The target is phosphoribosylglycinamide formyltransferase 1 from Candidatus Pacearchaeota, an enzyme of purine synthesis.

Target sequence, possibly a single domain: MTLVILTSSSPKLIGQLNPSLIITNNPNPSKLDFPCIIIEDKNFNSRKEYDLSIKEKLDNINPDLIILADYNKIIKSPELLEKYKDKIINIHLSYLPNFPGYKAHEQAWKAKVKESGYTLHRINGHVDKGQILKQEKVDISDCKSPKEIKDKLSKSAWKGLKELIATL

Starting minibinder, 79 residues: QPFPKLNSAEITRAIIRAIRVVRRIRAKLRRNDDDTAEDKRELRELMKLLIANGAQITIEIKNANGRSVHFAIRSPPPQ

Predicted structure:
């Protein structure tokens, strides 16, 4: 299986999937303990041109699966979506529809909830919308910070993603 | 030695090949296979070609034993 991961950060557990390629718009991915390509969105004249530069890499590697992991861009290019939307799974760190959008772990912290989760879903060009493929509730009552919530939910999400990929 | 000027598709091919070579070196090191001289030579030639075409490459040793190497290729911006 040829697996590509798009990320805007440096997820610690990214290597558990043994990705064929990691593409990041993080300008300094020094914490990422896996080979990567840096393509910064700010270096492009438009979002369309940025997405097309991503598509060029995807077309060359011809992935079976694309994972969005802490990726801070909404993919809206018609060309990219037409070819790849059915191969893209997004990791969202809440049990949707709870805590949609940006920094779901901080939303959960502010809401003082004892339970959150993760959701693995397809994309359709809209934030946190698309077919849910897998989700699980996760007890966060022992978490002492937003970072602890993010770390706990991420650990569960990567395990759940590995299980989902085994069924594809 | 002159390096050819690559178009976008050729730069992409070279980048992805370099990533594949690095992944192969990492896999060999994890299993204590030291047969990496050819891989390292290929990587050096790819890096020279990519740098000549505007890419930037960062290599950083991640642990005290030198077993993990951070490797990142910054793709050159479009014209």
């Amino acid at each position: 299986m040829t697996l590509v991961i798009l990320t805007s950060s440096s997820p610690k557990l990214i290597g558990q999937l043994n990705p064929s390629l990691i593409i990041t718009n993080n300008p300094n991915p020094s914490k990422l303990d896996f080979p990567c390509i840096i393509i910064e969105d700010k270096n492009f004249n438009s979002r369309k041109e940025y997405d097309l530069s991503i598509k060029e890499k995807l077309d060359n590697i011809n992935p079976d699966l694309i994972i969005l992991a802490d990726y801070n861009k909404i993919i809206k290019s018609p060309e990219l979506l037409e070819k790849y939307k059915d191969k893209i799974i997004n990791i969202h760190l809440s049990y949707l529809p709870n805590f949609p959008g940006y920094k779901a772990h901080e939303q959960a912290w502010k809401a003082k909830v004892k339970e959150s989760g993760y959701t693995l879903h397809r994309i359709n060009g809209h934030v946190d919308k698309g077919q849910i493929l897998k989700q699980e509730k996760v007890d966060i009552s022992d978490c002492k910070s937003p970072k602890e919530i993010k770390d706990k939910l991420s650990k569960s999400a990567w395990k759940g993603l590995k299980e989902l990929i085994a069924t594809l | 030695q002159p390096f050819p000027k690559l178009n976008s598709a050729e730069i992409t091919r070279a980048i992805i090949r370099a990533i594949r070579v690095v992944r192969r070196i990492r896999a060999k090191l994890r299993r204590n296979d030291d047969d990496t001289a050819e891989d390292k030579r290929e990587l050096r030639e790819l890096m020279k070609l990519l740098i000549a075409n505007g890419a930037q490459i960062t290599i950083e040793i991640k642990n005290a034993n030198g077993r993990s190497v951070h490797f990142a290729i910054r793709s050159p911006p479009p014209q």

The site centres on a strand edge, target C36 to I38, which pairs with the binder's second strand. The binder's first helix covers hydrophobic target L21, P35 and I37 and reaches polar target E56, K57 and N60. Residues not labelled as the target's belong to the binder.

All structures and binding effects here are computed rather than measured, and may be mistaken.

## Mutant 1

I19->F enlarges a helix residue lying against target L21, P35, C36 and I37, while F71->M changes a strand residue paired with target C36. After these mutations, the binder is predicted to hold on far more loosely than the starting design, our current lead. No reliable pose emerges; phenylalanine may crowd the hydrophobic patch.

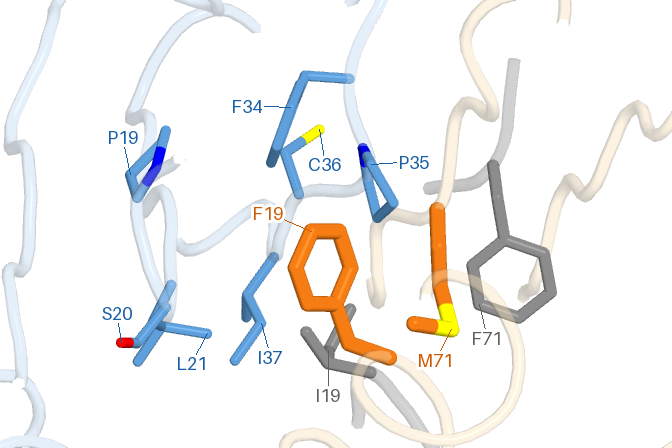
I19->F and F71->M overlaid on the earlier pose near target L21, P35 and C36, with old side chains gray, new ones orange and target residues blue. In every panel, a dashed line is a polar contact in that particular model; the text follows the consensus of the predictions, so the two can differ.

## Mutant 2

I16->V trims a contact with target K57 and N60, I19->V trims the hydrophobic contact, and F71->W enlarges the ring beside target C36. The predictions suggest this mutant may well bind far less avidly. Its placement is uncertain. Tryptophan's bulk is a possible cause, though not isolated.

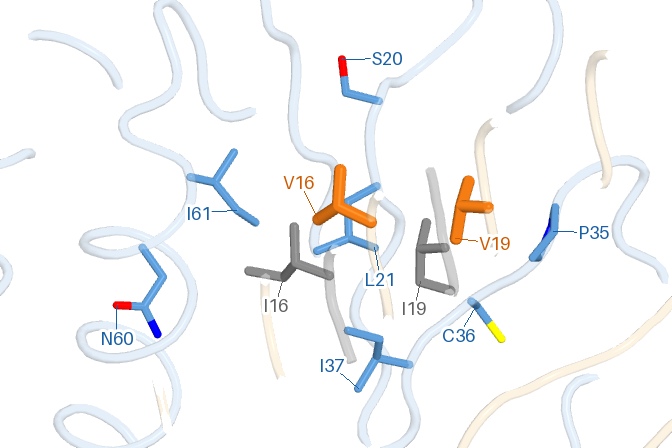
I19->V and I16->V near target L21, P35, I37 and N60.

## Mutant 3

K62->R changes a first-strand residue grazing target S30 and D33. H70->F replaces a histidine that touches target P29 and S30 and hydrogen-bonds to the target L32 backbone. Against the current lead, the pair keeps predicted affinity about at baseline. F70 packs without that bond, while R62 bonds to the target S30 backbone, perhaps compensating.

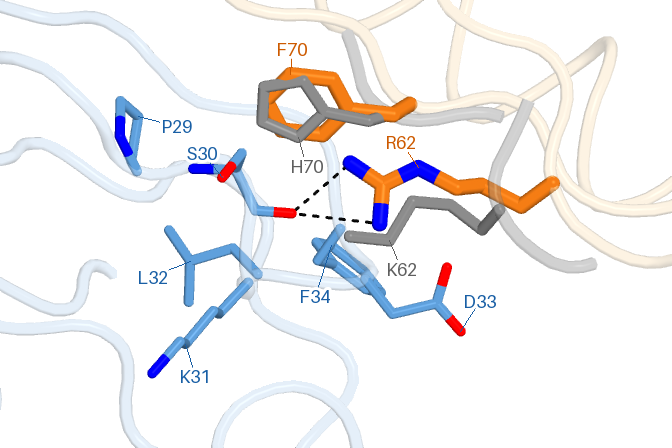
H70->F and K62->R near target P29, S30 and L32.

## Mutant 4

I16->T puts a hydroxyl near target K57 and N60. S75->D adds charge to a loop residue whose backbone pairs with target I38. Computed against the current lead, the outcome is positive for binding, and both mutations are kept. T16 still touches target N60. D75 preserves the pairing and adds a salt bridge to target K57, a plausible source of the gain.

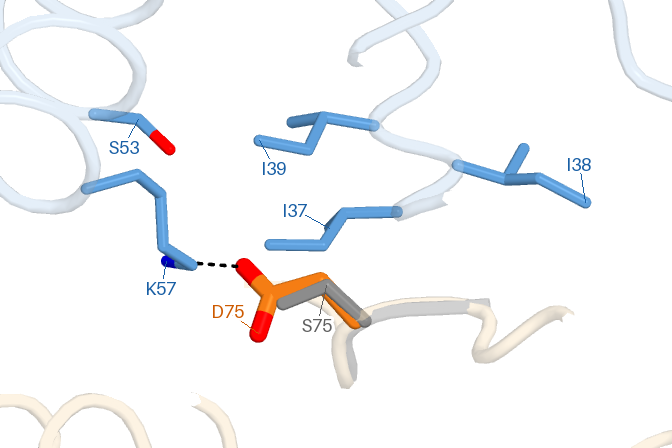
S75->D near target I38 and K57.

## Mutant 5

S8->H and T12->R replace hydrogen-bond partners of target E56, with T12 also bonding to target K57. I19->S makes the contact with target L21, P35 and I37 polar. Introduced into the current lead, they produce a large predicted loss in binding. No dependable pose remains. Arginine may repel target K57, and serine would cover the patch poorly.

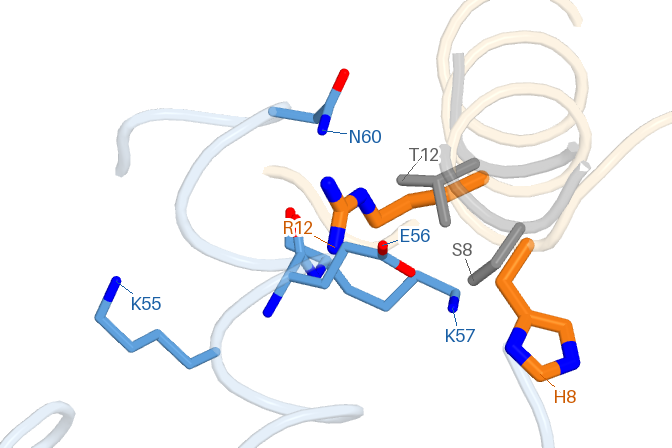
T12->R and S8->H overlaid on the earlier pose near target E56 and K57.

## Mutant 6

R13->Q alters a helix residue skimming target N60, I73->F a paired strand residue resting on target I37, and P77->E a loop contact with target N43. After these mutations, the modelled binder holds on far more loosely than the current lead. Its position is unresolved; a ring at 73 might disrupt strand pairing.

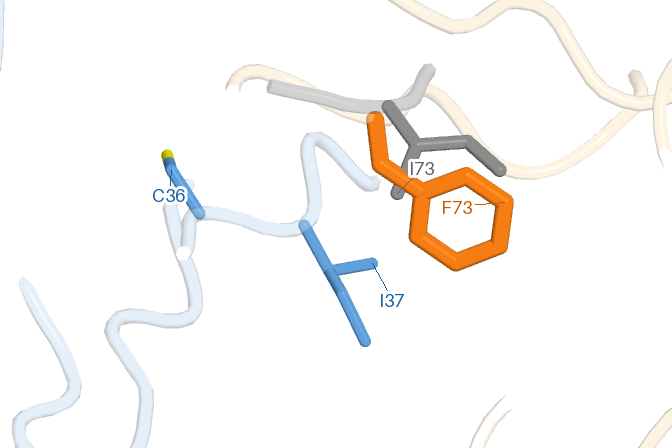
I73->F near target C36 and I37.

## Mutant 7

E60->Q removes a charge paired with target K31, and H70->D puts an acid beside that lysine. R74->W replaces an arginine engaging target P27, I38 and E40. With these, the binder is expected to bind far less avidly. No convincing complex results, possibly in part because tryptophan cannot form the salt bridge to target E40.

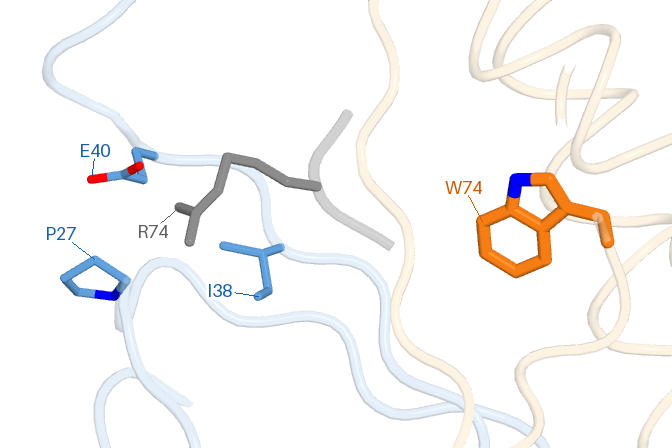
R74->W overlaid on the earlier pose near target P27, I38 and E40.

## Mutant 8

R20->T shortens a helix residue brushing target N60, V69->Y enlarges one whose backbone bonds to target D33, and I73->E charges the contact with target I37. With the current lead as baseline, they sharply lower predicted affinity. The pose is unreliable, but burying a carboxylate against isoleucine would probably be costly.

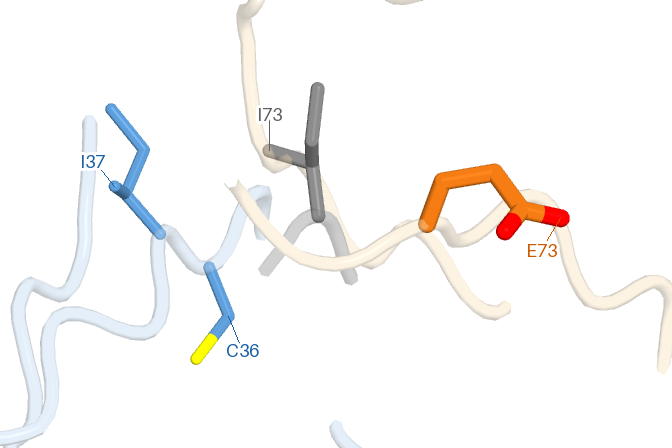
I73->E near target C36 and I37.

## Mutant 9

R23->K, I73->V and R74->K are conservative swaps. R23 meets target S20 and P35, I73 meets target I37, and R74 meets target P27, I38 and E40. The computed outcome against the current lead is negative for binding. Most contacts survive, but K74 lacks the hydrogen bond to the target P27 backbone and K23 loses its packing against target S20. Either could contribute.

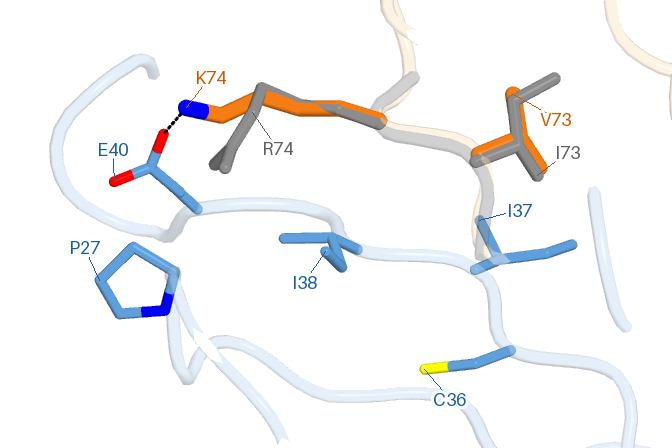
I73->V and R74->K near target P27, I37 and E40.

## Mutant 10

T12->S removes a methyl beside target E56, K57 and N60. R23->N shortens a partner of target S20, and D33->N neutralizes a binder loop residue without lasting target contact. Introduced into the current lead, they produce a predicted gain in binding, and all carry forward. S12 keeps its hydrogen bonds, N23 bonds to the target S20 backbone, and V22 and R26 now meet target P35. Shorter side chains may seat the helix better.

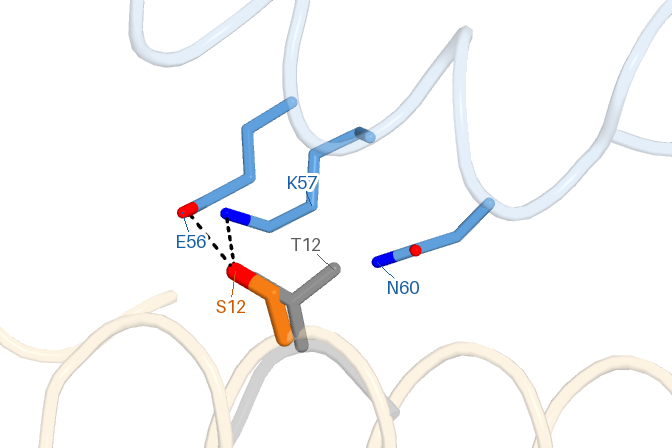
T12->S near target E56, K57 and N60.

## Mutant 11

T16->I restores isoleucine beside target N60 and I61, H70->R changes a contact with target K31 and L32, and R74->T removes the charge facing target E40. Afterwards, the binder is predicted to hold on about as tightly as the current lead, which stays. I16 keeps the same neighbours, and R70 forms a salt bridge with target D33, perhaps offsetting the one lost at 74.

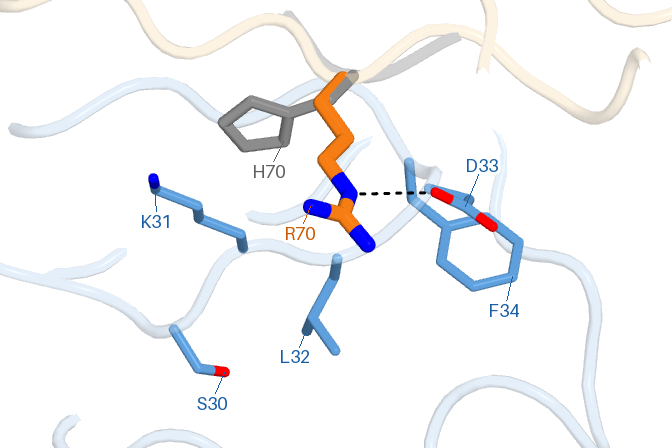
H70->R near target K31, L32 and D33.

## Mutant 12

R26->Q replaces a helix arginine that hydrogen-bonds to target N18 and D33 and lies against target F34 and P35. R74->F replaces the partner of target E40. By prediction, the binder may well bind far less avidly. It finds no trustworthy pose, plausibly because it loses positive charges near target acids.

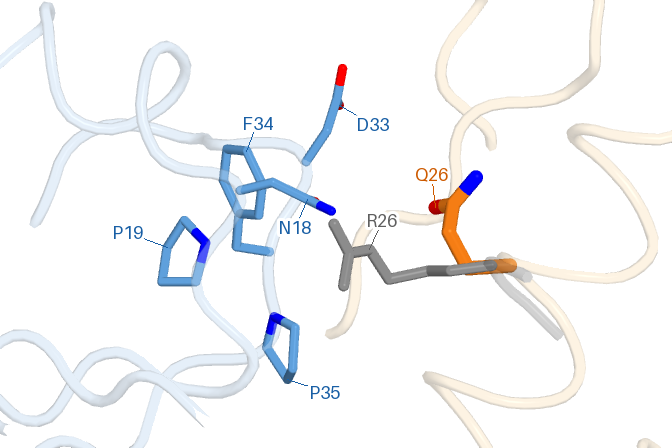
R26->Q overlaid on the earlier pose near target N18, D33 and F34.

## Mutant 13

V22->W and N23->H enlarge helix residues touching target P35, with N23 also bonding to target S20. Relative to the current lead, they greatly lower computed affinity. Both retain their contacts, but R26 loses its hold on target N18, F34 and P35, suggesting that the added bulk displaces it.

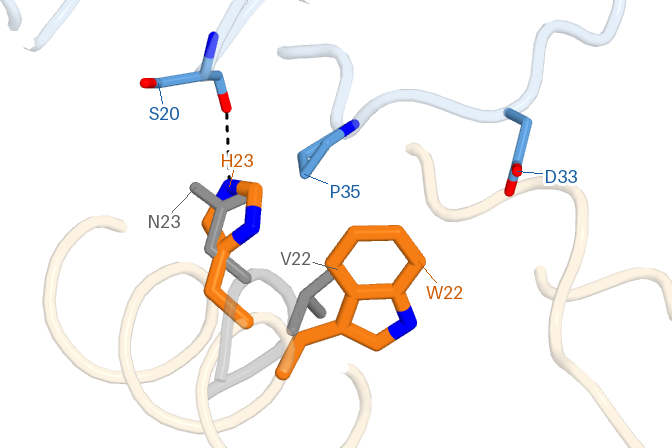
N23->H and V22->W near target S20 and P35.

## Mutant 14

E60->Q neutralizes a residue now only grazing target K31. H70->I replaces the ring that touches that lysine and bonds to the target L32 backbone. Computed against the current lead, the outcome is strongly negative for binding. Q60 has no stable contact and I70 merely rests on target L32, so lost polar interactions with this loop may be responsible.

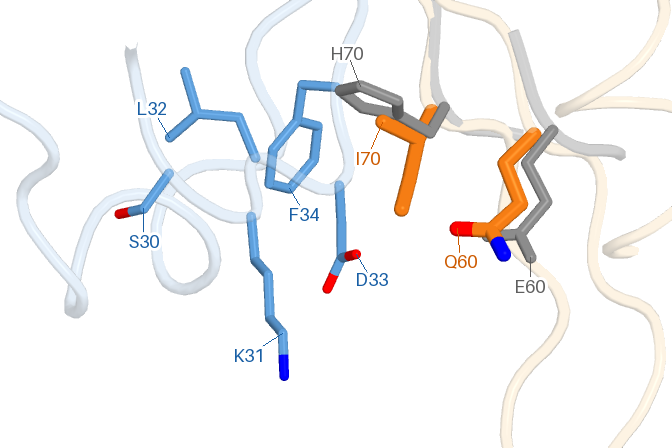
H70->I and E60->Q near target K31 and L32.

## Mutant 15

S8->R changes a residue lightly touching target E56, while R20->D and N23->F replace side chains bonded to the target backbone at N60 and S20, respectively. In the current lead, they produce a large loss in modelled binding. Both bonds disappear and R8 sits near the like-charged target K57, all plausible penalties.

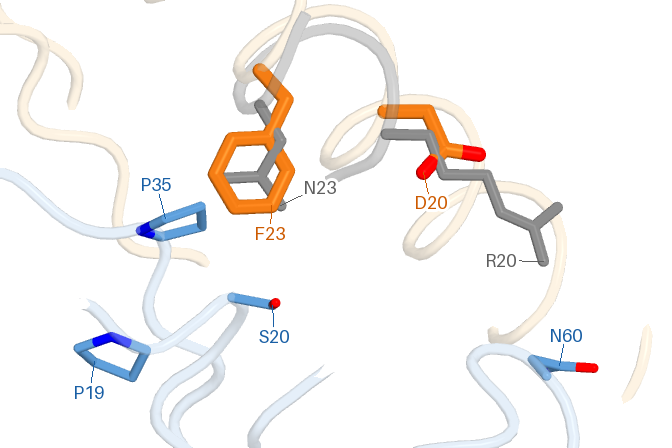
N23->F and R20->D near target S20, P35 and N60.

## Mutant 16

V69->L alters a marginal contact with target L32 to F34, and F71->L removes the ring lying on target P35. After both, the binder is expected to hold on far more loosely than the current lead. L71 keeps its backbone pairing but leaves target P35, and I73 loses target I37. The ring may help seat the strand.

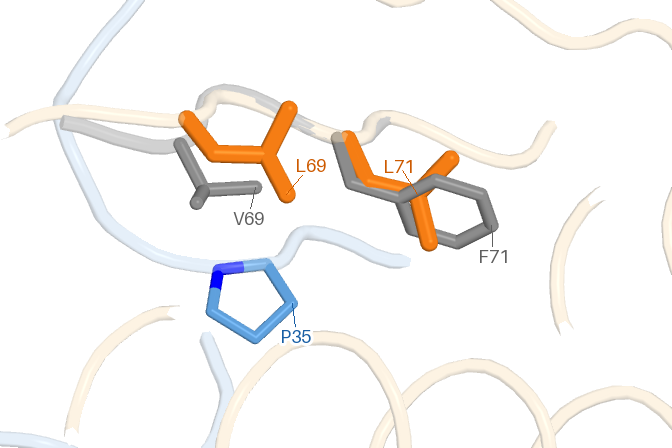
F71->L and V69->L near target P35.

## Mutant 17

T16->I adds hydrophobic surface beside target N60 and I61, while I19->V shortens the contact with target L21, P35 and I37. With this pair, predictions say the binder may well bind more avidly, and it becomes the current lead. I16 keeps its neighbours, V19 gives up target I37, and S8 regains its bond to target E56. Each mutation appeared earlier in a mutant that brought no gain, so context seems to matter; the contacts alone do not explain why.

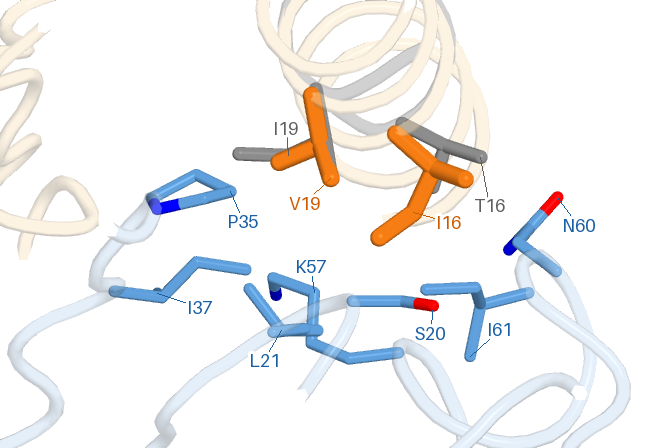
I19->V and T16->I near target L21, P35, N60 and I61.

## Mutant 18

H70->R changes the contact with target K31 and L32, and F71->L the contact with target P35. With the current lead as baseline, they lower predicted affinity. R70 gains a salt bridge to target D33 as R26 loses its own, and the strand's packing against target P35 and I37 disappears again. The missing ring is a likely contributor.

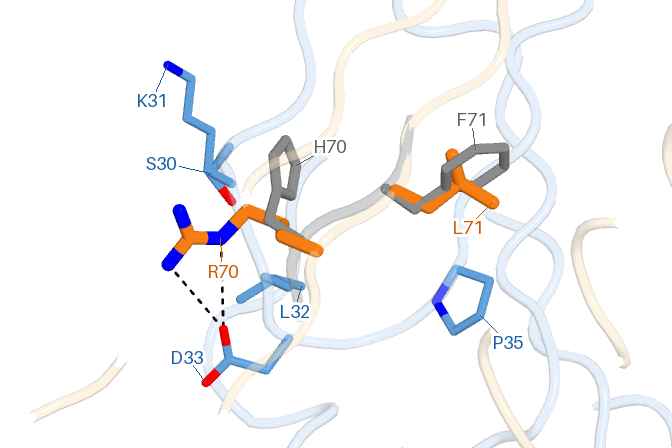
H70->R and F71->L near target K31, D33 and P35.

## What the predictions favor

The best design is mutant 17, predicted to bind far better than the start. It carries T12->S, I19->V, R23->N, D33->N and S75->D, with position 16 back to isoleucine.

Final sequence: QPFPKLNSAEISRAIIRAVRVVNRIRAKLRRNNDDTAEDKRELRELMKLLIANGAQITIEIKNANGRSVHFAIRDPPPQ

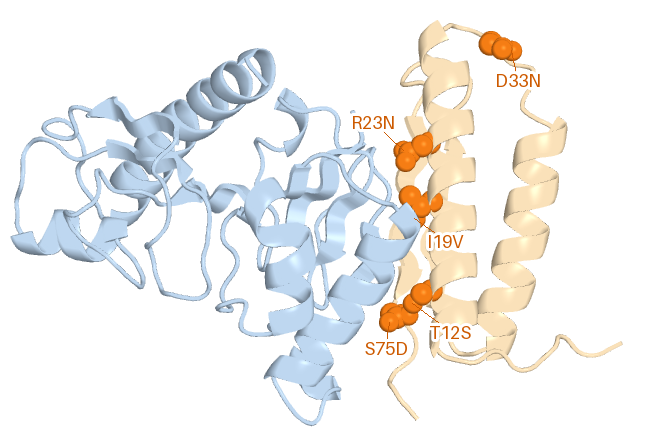
The final complex, with the target pale blue, the binder pale orange and side chains that differ from the start as orange spheres.

Because mutations came in groups, preferences at single positions are inferences. The predictions favor a strand paired with target C36 and I38, with phenylalanine at 71 over target P35 and isoleucine at 73 over target I37. On the helix, they favor aliphatic residues at 15, 16, 19 and 22, and small hydrogen-bonding ones at 8, 12 and 23.

Around this core, they favor complementary charges: R26 for target D33, E60 for target K31, R74 for target E40 and D75 for target K57. R20 and H70 supply hydrogen bonds to the target backbone, although H70 and R74 appear replaceable when new polar contacts compensate. The predictions argue against aromatic residues at 19, 22, 23, 73 or 74, polar ones at 19 or 73, arginine at 8 or 12 near target K57, and giving up F71 or R26.